# Editing a minibinder against 7-carboxy-7-deazaguanine synthase

The starting design is a helical, 76-residue minibinder that rests its third and fourth helices against 7-carboxy-7-deazaguanine synthase from Thermoplasmata. Nothing here is measured: structures and binding effects alike are computational predictions.

Target: MKVVEHFLSLQGEGLMIGRLTYFIRTAGCSLRCAWCDTAWSRRFDQGEEMSVSQILALVKDVRNVCVTGGEPLEQEEMPKLLQALADAGKTVVLETNGSMDISVVPHSENIIISMDIKCPSSGMQDRMYLGNMLSLTAKDQLKFVIADRQDLDYAENFIREHPTDANVIFSAVGGLDIRTLAEEVVSKGLDVRVLPQLHKLIWGDKKGV

Starting binder: MKKTVKKLMKILKKTVKNKKIRKKAEKFVKKVGKTAATIKDEKDGARFLLRKTFKLLHNNGVDTEEAVKLMARLLQ

The two are predicted to dock like this:
């Protein structure tokens, strides 16, 4: 599969925030989200070809692995990699944009799906495969990237209309202050997590961290 | 599983307007419901059935937005 970068760092997002984590970033994404932090990774014709065995060797000495990209599910061998990582006893976070059918992901307590729901400000809200809501379980994460009130209202309506066992997470982007987001969540009494992007607080926009 | 199949049949009748596709989906649900009943965890069996049914409707061009909302409630 095509890997554009890999590195050891801290998980900056989601339920595993702050944990020592090995990141595997795959090449290629069919979406063009306005708030994409990794737009440089969208091209399918980049990165190094790496086998499942080679990736397992990279993560040999770490407990936590984050598989991200682009869109990792564009890689045909991704289910095989996820199963191999789980079989090796790794805690795996799969970050996916929600446009592809996640039912291909192996069923394992060691594999946490972190699925985005694209809000209106992303320009990609109509690209979501809604059937994915039927695949998420209590270990999984449902992430909304919130740029403004329109996004917040959309996310609020979405979680009301699509009940889920997954952990719902709101994060601020596009210059929205996380304080402002937190105050809106508290004021409205929303039962969601408001989480920072910890890696941005620590390292800013530095790549490979 | 019998309760999940019954509720899903009601959802299909409510949300799938095309009679040919609805009858195809109802037949599919009966067949796949038997397989789902063999899954040890009842909630996993329901999830399996609902995922497969949604995919059938989606692949047949059905507007699935209302159906998926109602199906998700069955998993709660």
């Amino acid at each position: 599969m095509k890997v554009v970068e890999h590195f050891l760092s801290l998980q900056g997002e989601g339920l595993m925030i702050g944990r020592l984590t090995y990141f595997i970033r795959t090449a290629g994404c069919s979406l063009r989200c306005a708030w994409c932090d990794t737009a440089w990774s969208r091209r399918f014709d980049q990165g190094e070809e790496m086998s499942v065995s080679q990736i397992l060797a990279l993560v040999k000495d770490v407990r936590n692995v984050c598989v991200t990209g682009g869109e990792p599910l564009e890689q045909e061998e991704m289910p095989k990699l996820l199963q191999a990582l789980a079989d090796a006893g790794k805690t795996v976070v799969l970050e996916t944009n929600g446009s592809m059918d996640i039912s291909v992901v192996p069923h394992s307590e060691n594999i946490i799906i972190s699925m985005d729901i694209k809000c209106p400000s992303s320009g990609m809200q109509d690209r979501m495969y809604l059937g994915n809501m039927l695949s998420l379980t209590a270990k999984d994460q449902l992430k909304f990237v919130i740029a403004d009130r329109q996004d917040l209202d959309y996310a609020e309506n979405f979680i009301r209309e699509h009940p889920t066992d997954a952990n719902v997470i709101f994060s601020a982007v596009g210059g929205l202050d996380i304080r402002t987001l937190a105050e809106e969540v508290v004021s409205k009494g929303l039962d969601v997590r408001v989480l920072p992007q910890l890696h941005k607080l620590i390292w800013g926009d530095k790549k490979g961290v | 599983m019998k309760k999940t199949v019954k509720k899903l049949m009601k959802i299909l009748k409510k949300t799938v307007k095309n009679k040919k596709i609805r009858k195809k989906a109802e037949k599919f649900v009966k067949k796949v419901g038997k397989t789902a009943a063999t899954i040890k965890d009842e909630k996993d069996g329901a999830r399996f059935l609902l995922r497969k049914t949604f995919k059938l409707l989606h692949n047949n061009g059905v507007d699935t937005e209302e159906a998926v909302k109602l199906m998700a409630r069955l998993l709660q």

The centre of the interface is hydrophobic. Binder F54 lies across target Y129, L130, G131 and L134, while binder V68, M71 and L75 gather around that same L134. Salt bridges surround this core, joining binder K43, K55 and K69 to target D165, D101 and E161, respectively. Each candidate is built on and compared with the best design so far, called the parent sequence.

## 1. R47W

R47W ranks far lower than the parent sequence. The arginine, on binder helix 3, lies against T137 in a target loop, and with tryptophan the binder has no reliable placement. A rigid, neutral ring may be a poor substitute for a flexible, charged chain here.

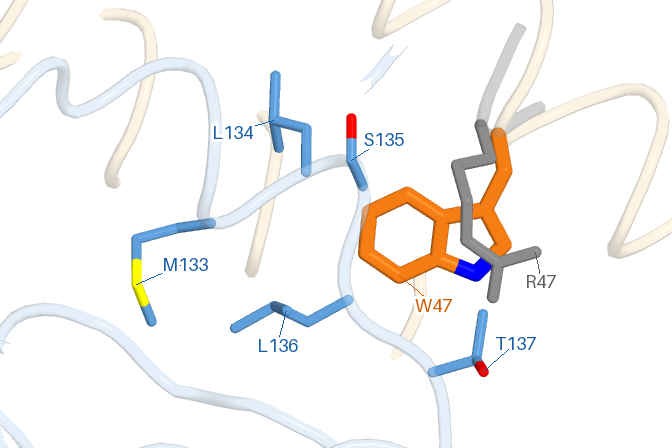
R47W near target M133 through T137, with the old side chain gray, the new one orange and target residues blue. Throughout, dashed lines are the polar contacts of just the one model drawn; only those that persist from model to model count as bonds in the text.

## 2. L50I/R51M/F54Y/K69R

Together, L50I/R51M/F54Y/K69R are expected to hurt. In the parent sequence, L50 grazes target L134, R51 meets target S103, F54 covers the central patch and K69 pairs with target E161. The new pose is uncertain. Burying a tyrosine hydroxyl could be costly, but no single edit can be blamed.

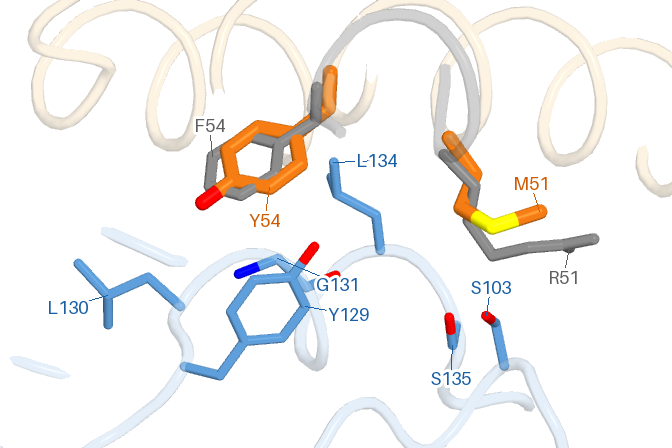
F54Y and R51M with target S103, Y129, L130, G131, L134 and S135.

## 3. A72K

A72K drops the design far down the ranking. This helix 4 alanine only brushes target L134 and P163, and the lysine version cannot be placed confidently. There may be too little room, or too little water, for a long charged side chain beside those nonpolar residues.

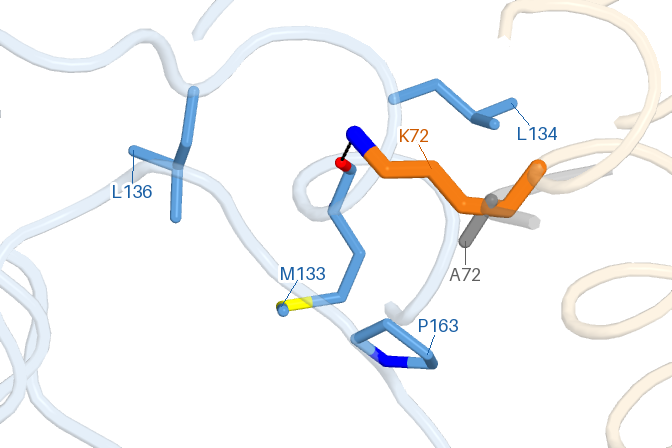
A72K beside target M133, L134, L136 and P163.

## 4. D44R/F54D/K69R/A72R

The candidate carrying D44R/F54D/K69R/A72R ranks much lower. Binder D44 has no stable target contact to lose, but the other edits change a salt-bridge partner and put charges at two positions facing target L134. No dependable pose emerges. Charging the hydrophobic centre is a plausible cause, though the four effects cannot be separated.

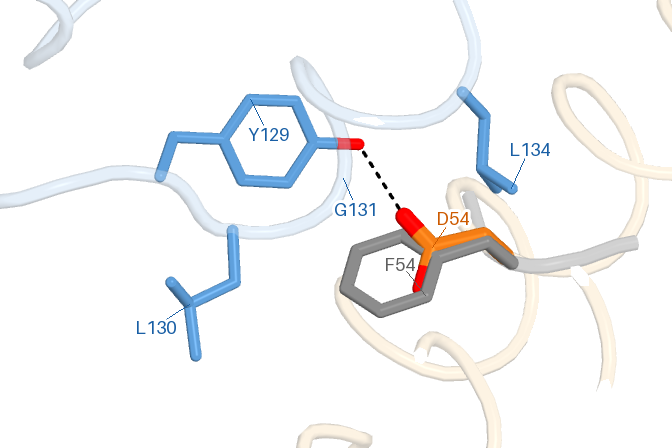
F54D against target Y129, L130, G131 and L134.

## 5. R47F/M71I/R73V/L75F

R47F/M71I/R73V/L75F is expected to hurt badly. It removes the arginines lying on target T137 and P163 and reshapes two side chains on target L134, leaving the binding geometry unresolved. Added hydrophobicity does not seem enough, perhaps because shape and charge matter too.

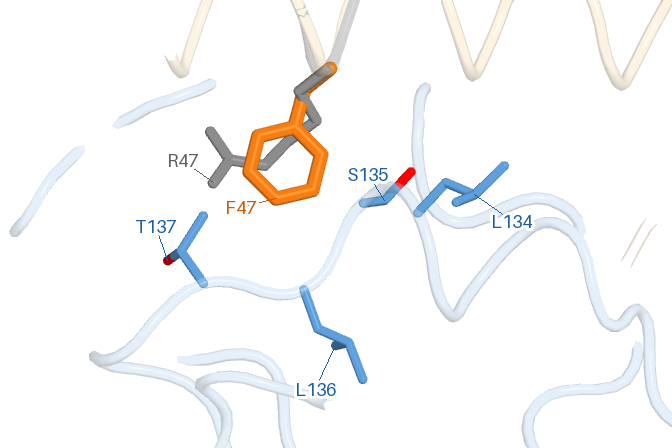
R47F overlaid on the parent's pose, near target L134 through T137.

## 6. R51W

With R51W, the design ranks far below the parent sequence. The helix 3 arginine rests on target S103, while the tryptophan's contacts cannot be assigned reliably. A bulky indole may fit poorly against this small polar residue.

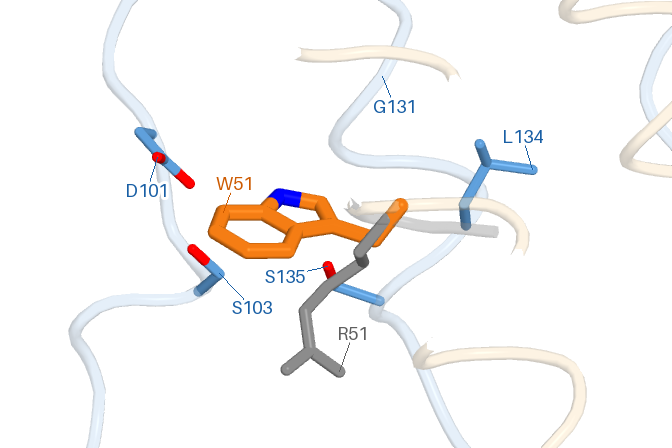
R51W among target D101, S103, G131, L134 and S135.

## 7. K55I

A large predicted loss follows K55I. The lysine reaches from helix 3 to form a salt bridge with target D101, which isoleucine cannot do. Losing that charge pair is the simplest explanation, although the new pose is too uncertain to confirm it.

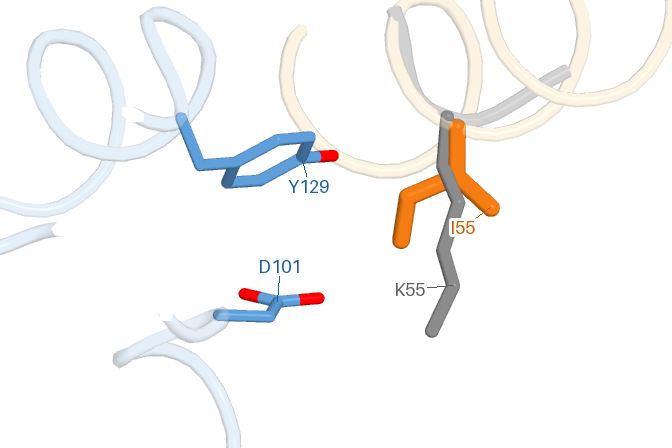
K55I overlaid on the parent's pose, with target D101 and Y129.

## 8. R47T

R47T also ranks far lower. Threonine is much shorter than the arginine that reaches target T137, and the model settles on no convincing arrangement. Since a large aromatic and a small polar residue both fare poorly, arginine's combination of reach and charge probably matters.

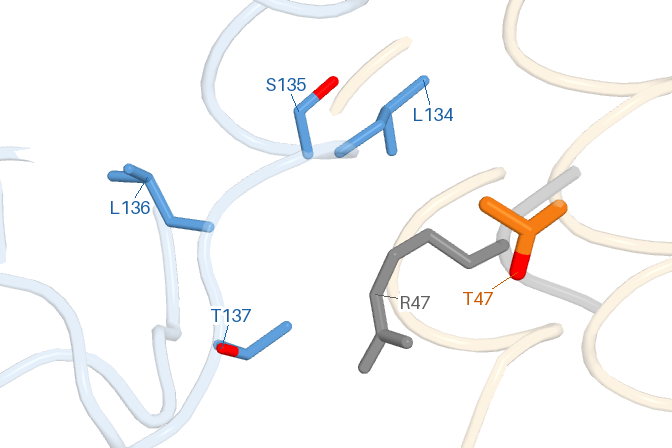
R47T near target L134, S135, L136 and T137.

## 9. H58L

H58L is expected to hurt considerably. On helix 3, the histidine meets the ring of target Y129, whereas leucine leaves the binder's position in doubt. A flat ring may suit that tyrosine better than a branched aliphatic group does.

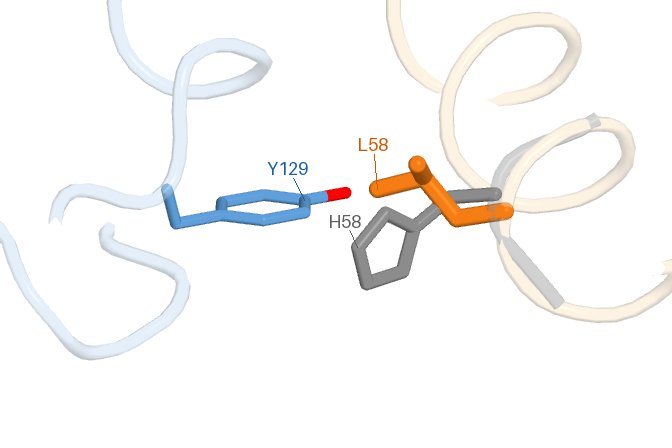
H58L overlaid on the parent's pose, beside target Y129.

## 10. L75M

L75M ranks much lower, conservative as it looks. The leucine, at the end of helix 4, helps enclose target L134, and methionine yields no trustworthy pose. Leucine's branched, less flexible shape may be what this contact needs.

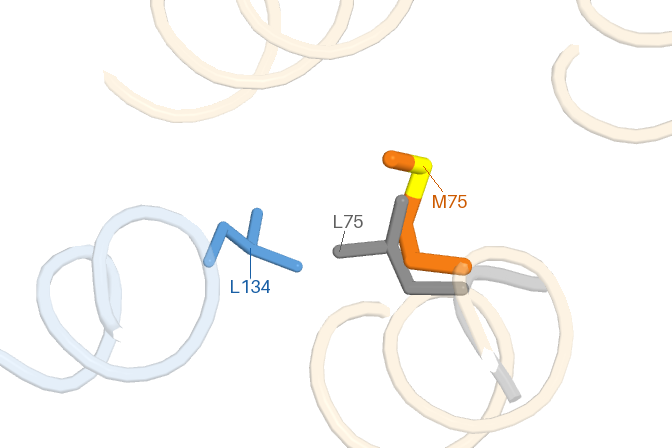
L75M next to target L134.

## 11. R51W/F54S/E65M/Q76K

Combining R51W/F54S/E65M/Q76K puts the candidate far below the parent sequence. Serine removes the central ring, while the other edits alter contacts with target S103 and P163 and a glancing one with L130. The resulting placement is unreliable. R51W is already strongly unfavorable alone, so the loss cannot simply be assigned to F54S.

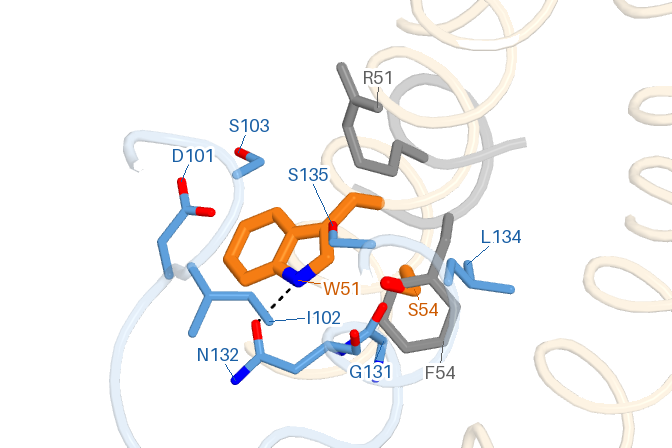
R51W and F54S with target D101 through S103, G131, N132, L134 and S135.

## 12. D41N

D41N ranks higher and becomes part of the parent sequence. Neither aspartate nor asparagine in this binder loop touches the target consistently, so contacts do not explain the gain. Removing a negative charge might ease the approach to a site with several acidic residues.

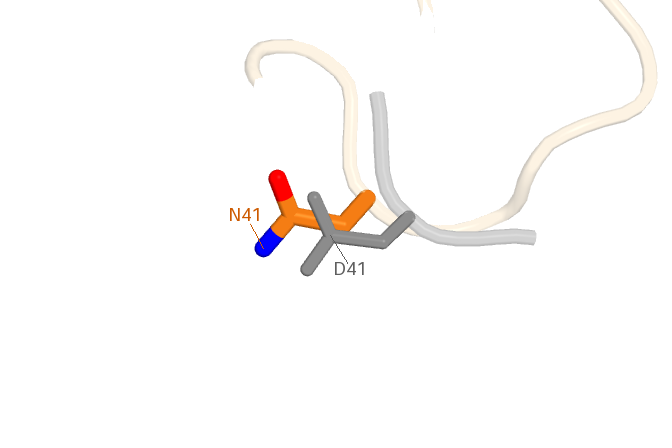
D41N, with no target residue near enough to be drawn.

## 13. H58Y

Added to D41N, H58Y is expected to help and is carried forward. Tyrosine lies against target Y129, as histidine did. Its larger ring may offer more packing surface, and a preference for aromatic side chains would also fit the poor result with leucine.

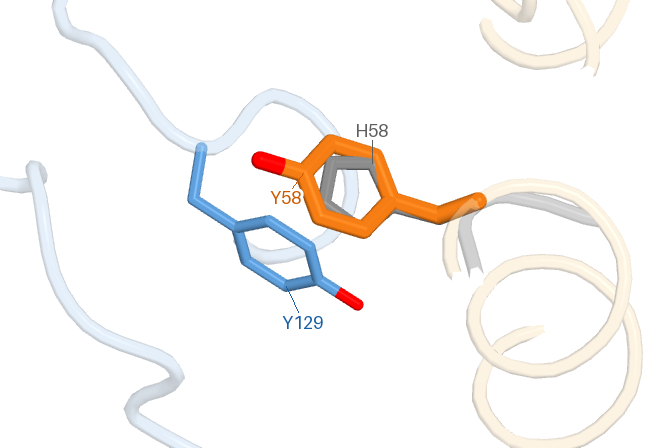
H58Y beside target Y129.

## 14. F54N

F54N ranks lower than the D41N/H58Y parent sequence and is dropped. Asparagine hydrogen-bonds to target Y129 and still meets L134, but gives up phenylalanine's contacts with L130 and G131. Elsewhere, binder R51 regains a contact with target S103, and binder E65 settles against target L130. These additions apparently do not repay the loss of broad nonpolar coverage.

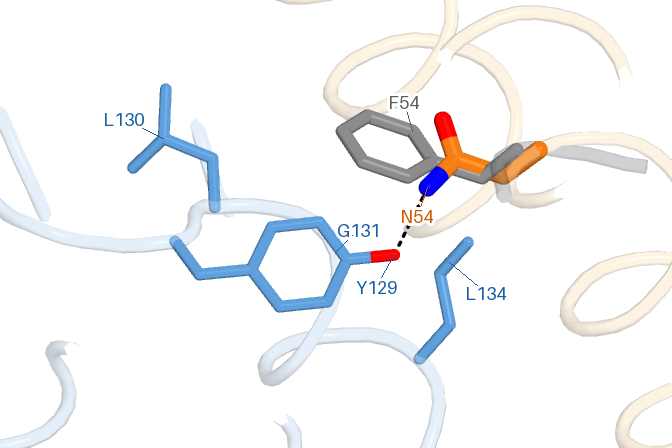
F54N with target Y129, L130, G131 and L134.

## 15. I11V/N18D/F48Y/E65S

I11V/N18D/F48Y/E65S ranks higher, and all four edits are kept. Binder positions 11 (helix 1), 18 (a loop) and 48 (helix 3) make no persistent target contact before or after. On helix 4, serine loses the glutamate's faint contact with target L130. The contacts do not account for the gain, and no edit can be credited alone.

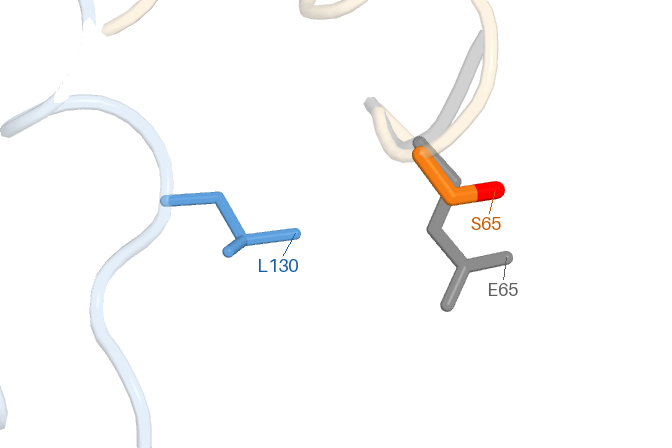
E65S near target L130.

## The resulting design

The best design carries I11V/N18D/D41N/F48Y/H58Y/E65S and ranks far higher than the start.

Final binder: MKKTVKKLMKVLKKTVKDKKIRKKAEKFVKKVGKTAATIKNEKDGARYLLRKTFKLLYNNGVDTSEAVKLMARLLQ

Its interface is confidently predicted and retains the hydrophobic centre and all three original salt bridges. Binder R47 now also pairs with target D165, and binder A72 rests on target H162, while binder R51 is no longer among the regular contacts.

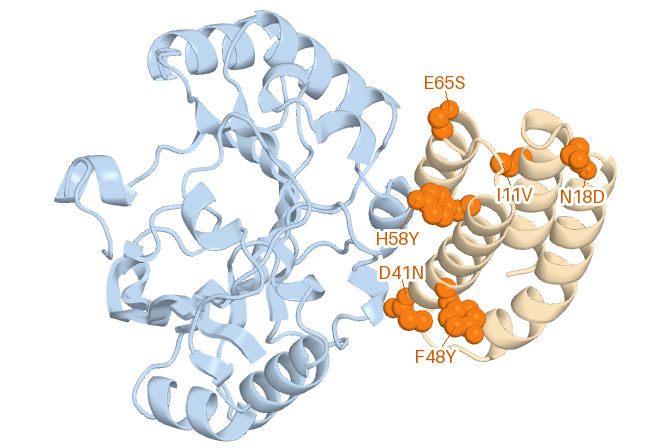
The final complex, with the target pale blue, the binder pale orange and side chains changed from the start as orange spheres.

## What this target wants

The predictions favor a closely fitted nonpolar surface around target L130 and L134, built from binder F54, V68, M71 and L75. Single edits support phenylalanine at 54 and leucine at 75. Against target Y129, they favor an aromatic ring at binder position 58, with tyrosine the best of those tried.

Around that centre, they favor long, positive binder side chains: K43 and R47 for target D165, K55 for D101 and K69 for E161. The evidence is most direct for R47 and K55. Binder R73 and Q76 cover target P163, and a small residue appears to suit position 72.

The changes to avoid, on these predictions, are small polar or charged groups at 54, long charged ones at 72, tryptophan at 51 and loss of charge at 47 or 55. Positions with little or no target contact deserve attention too, since five of the six retained edits lie there.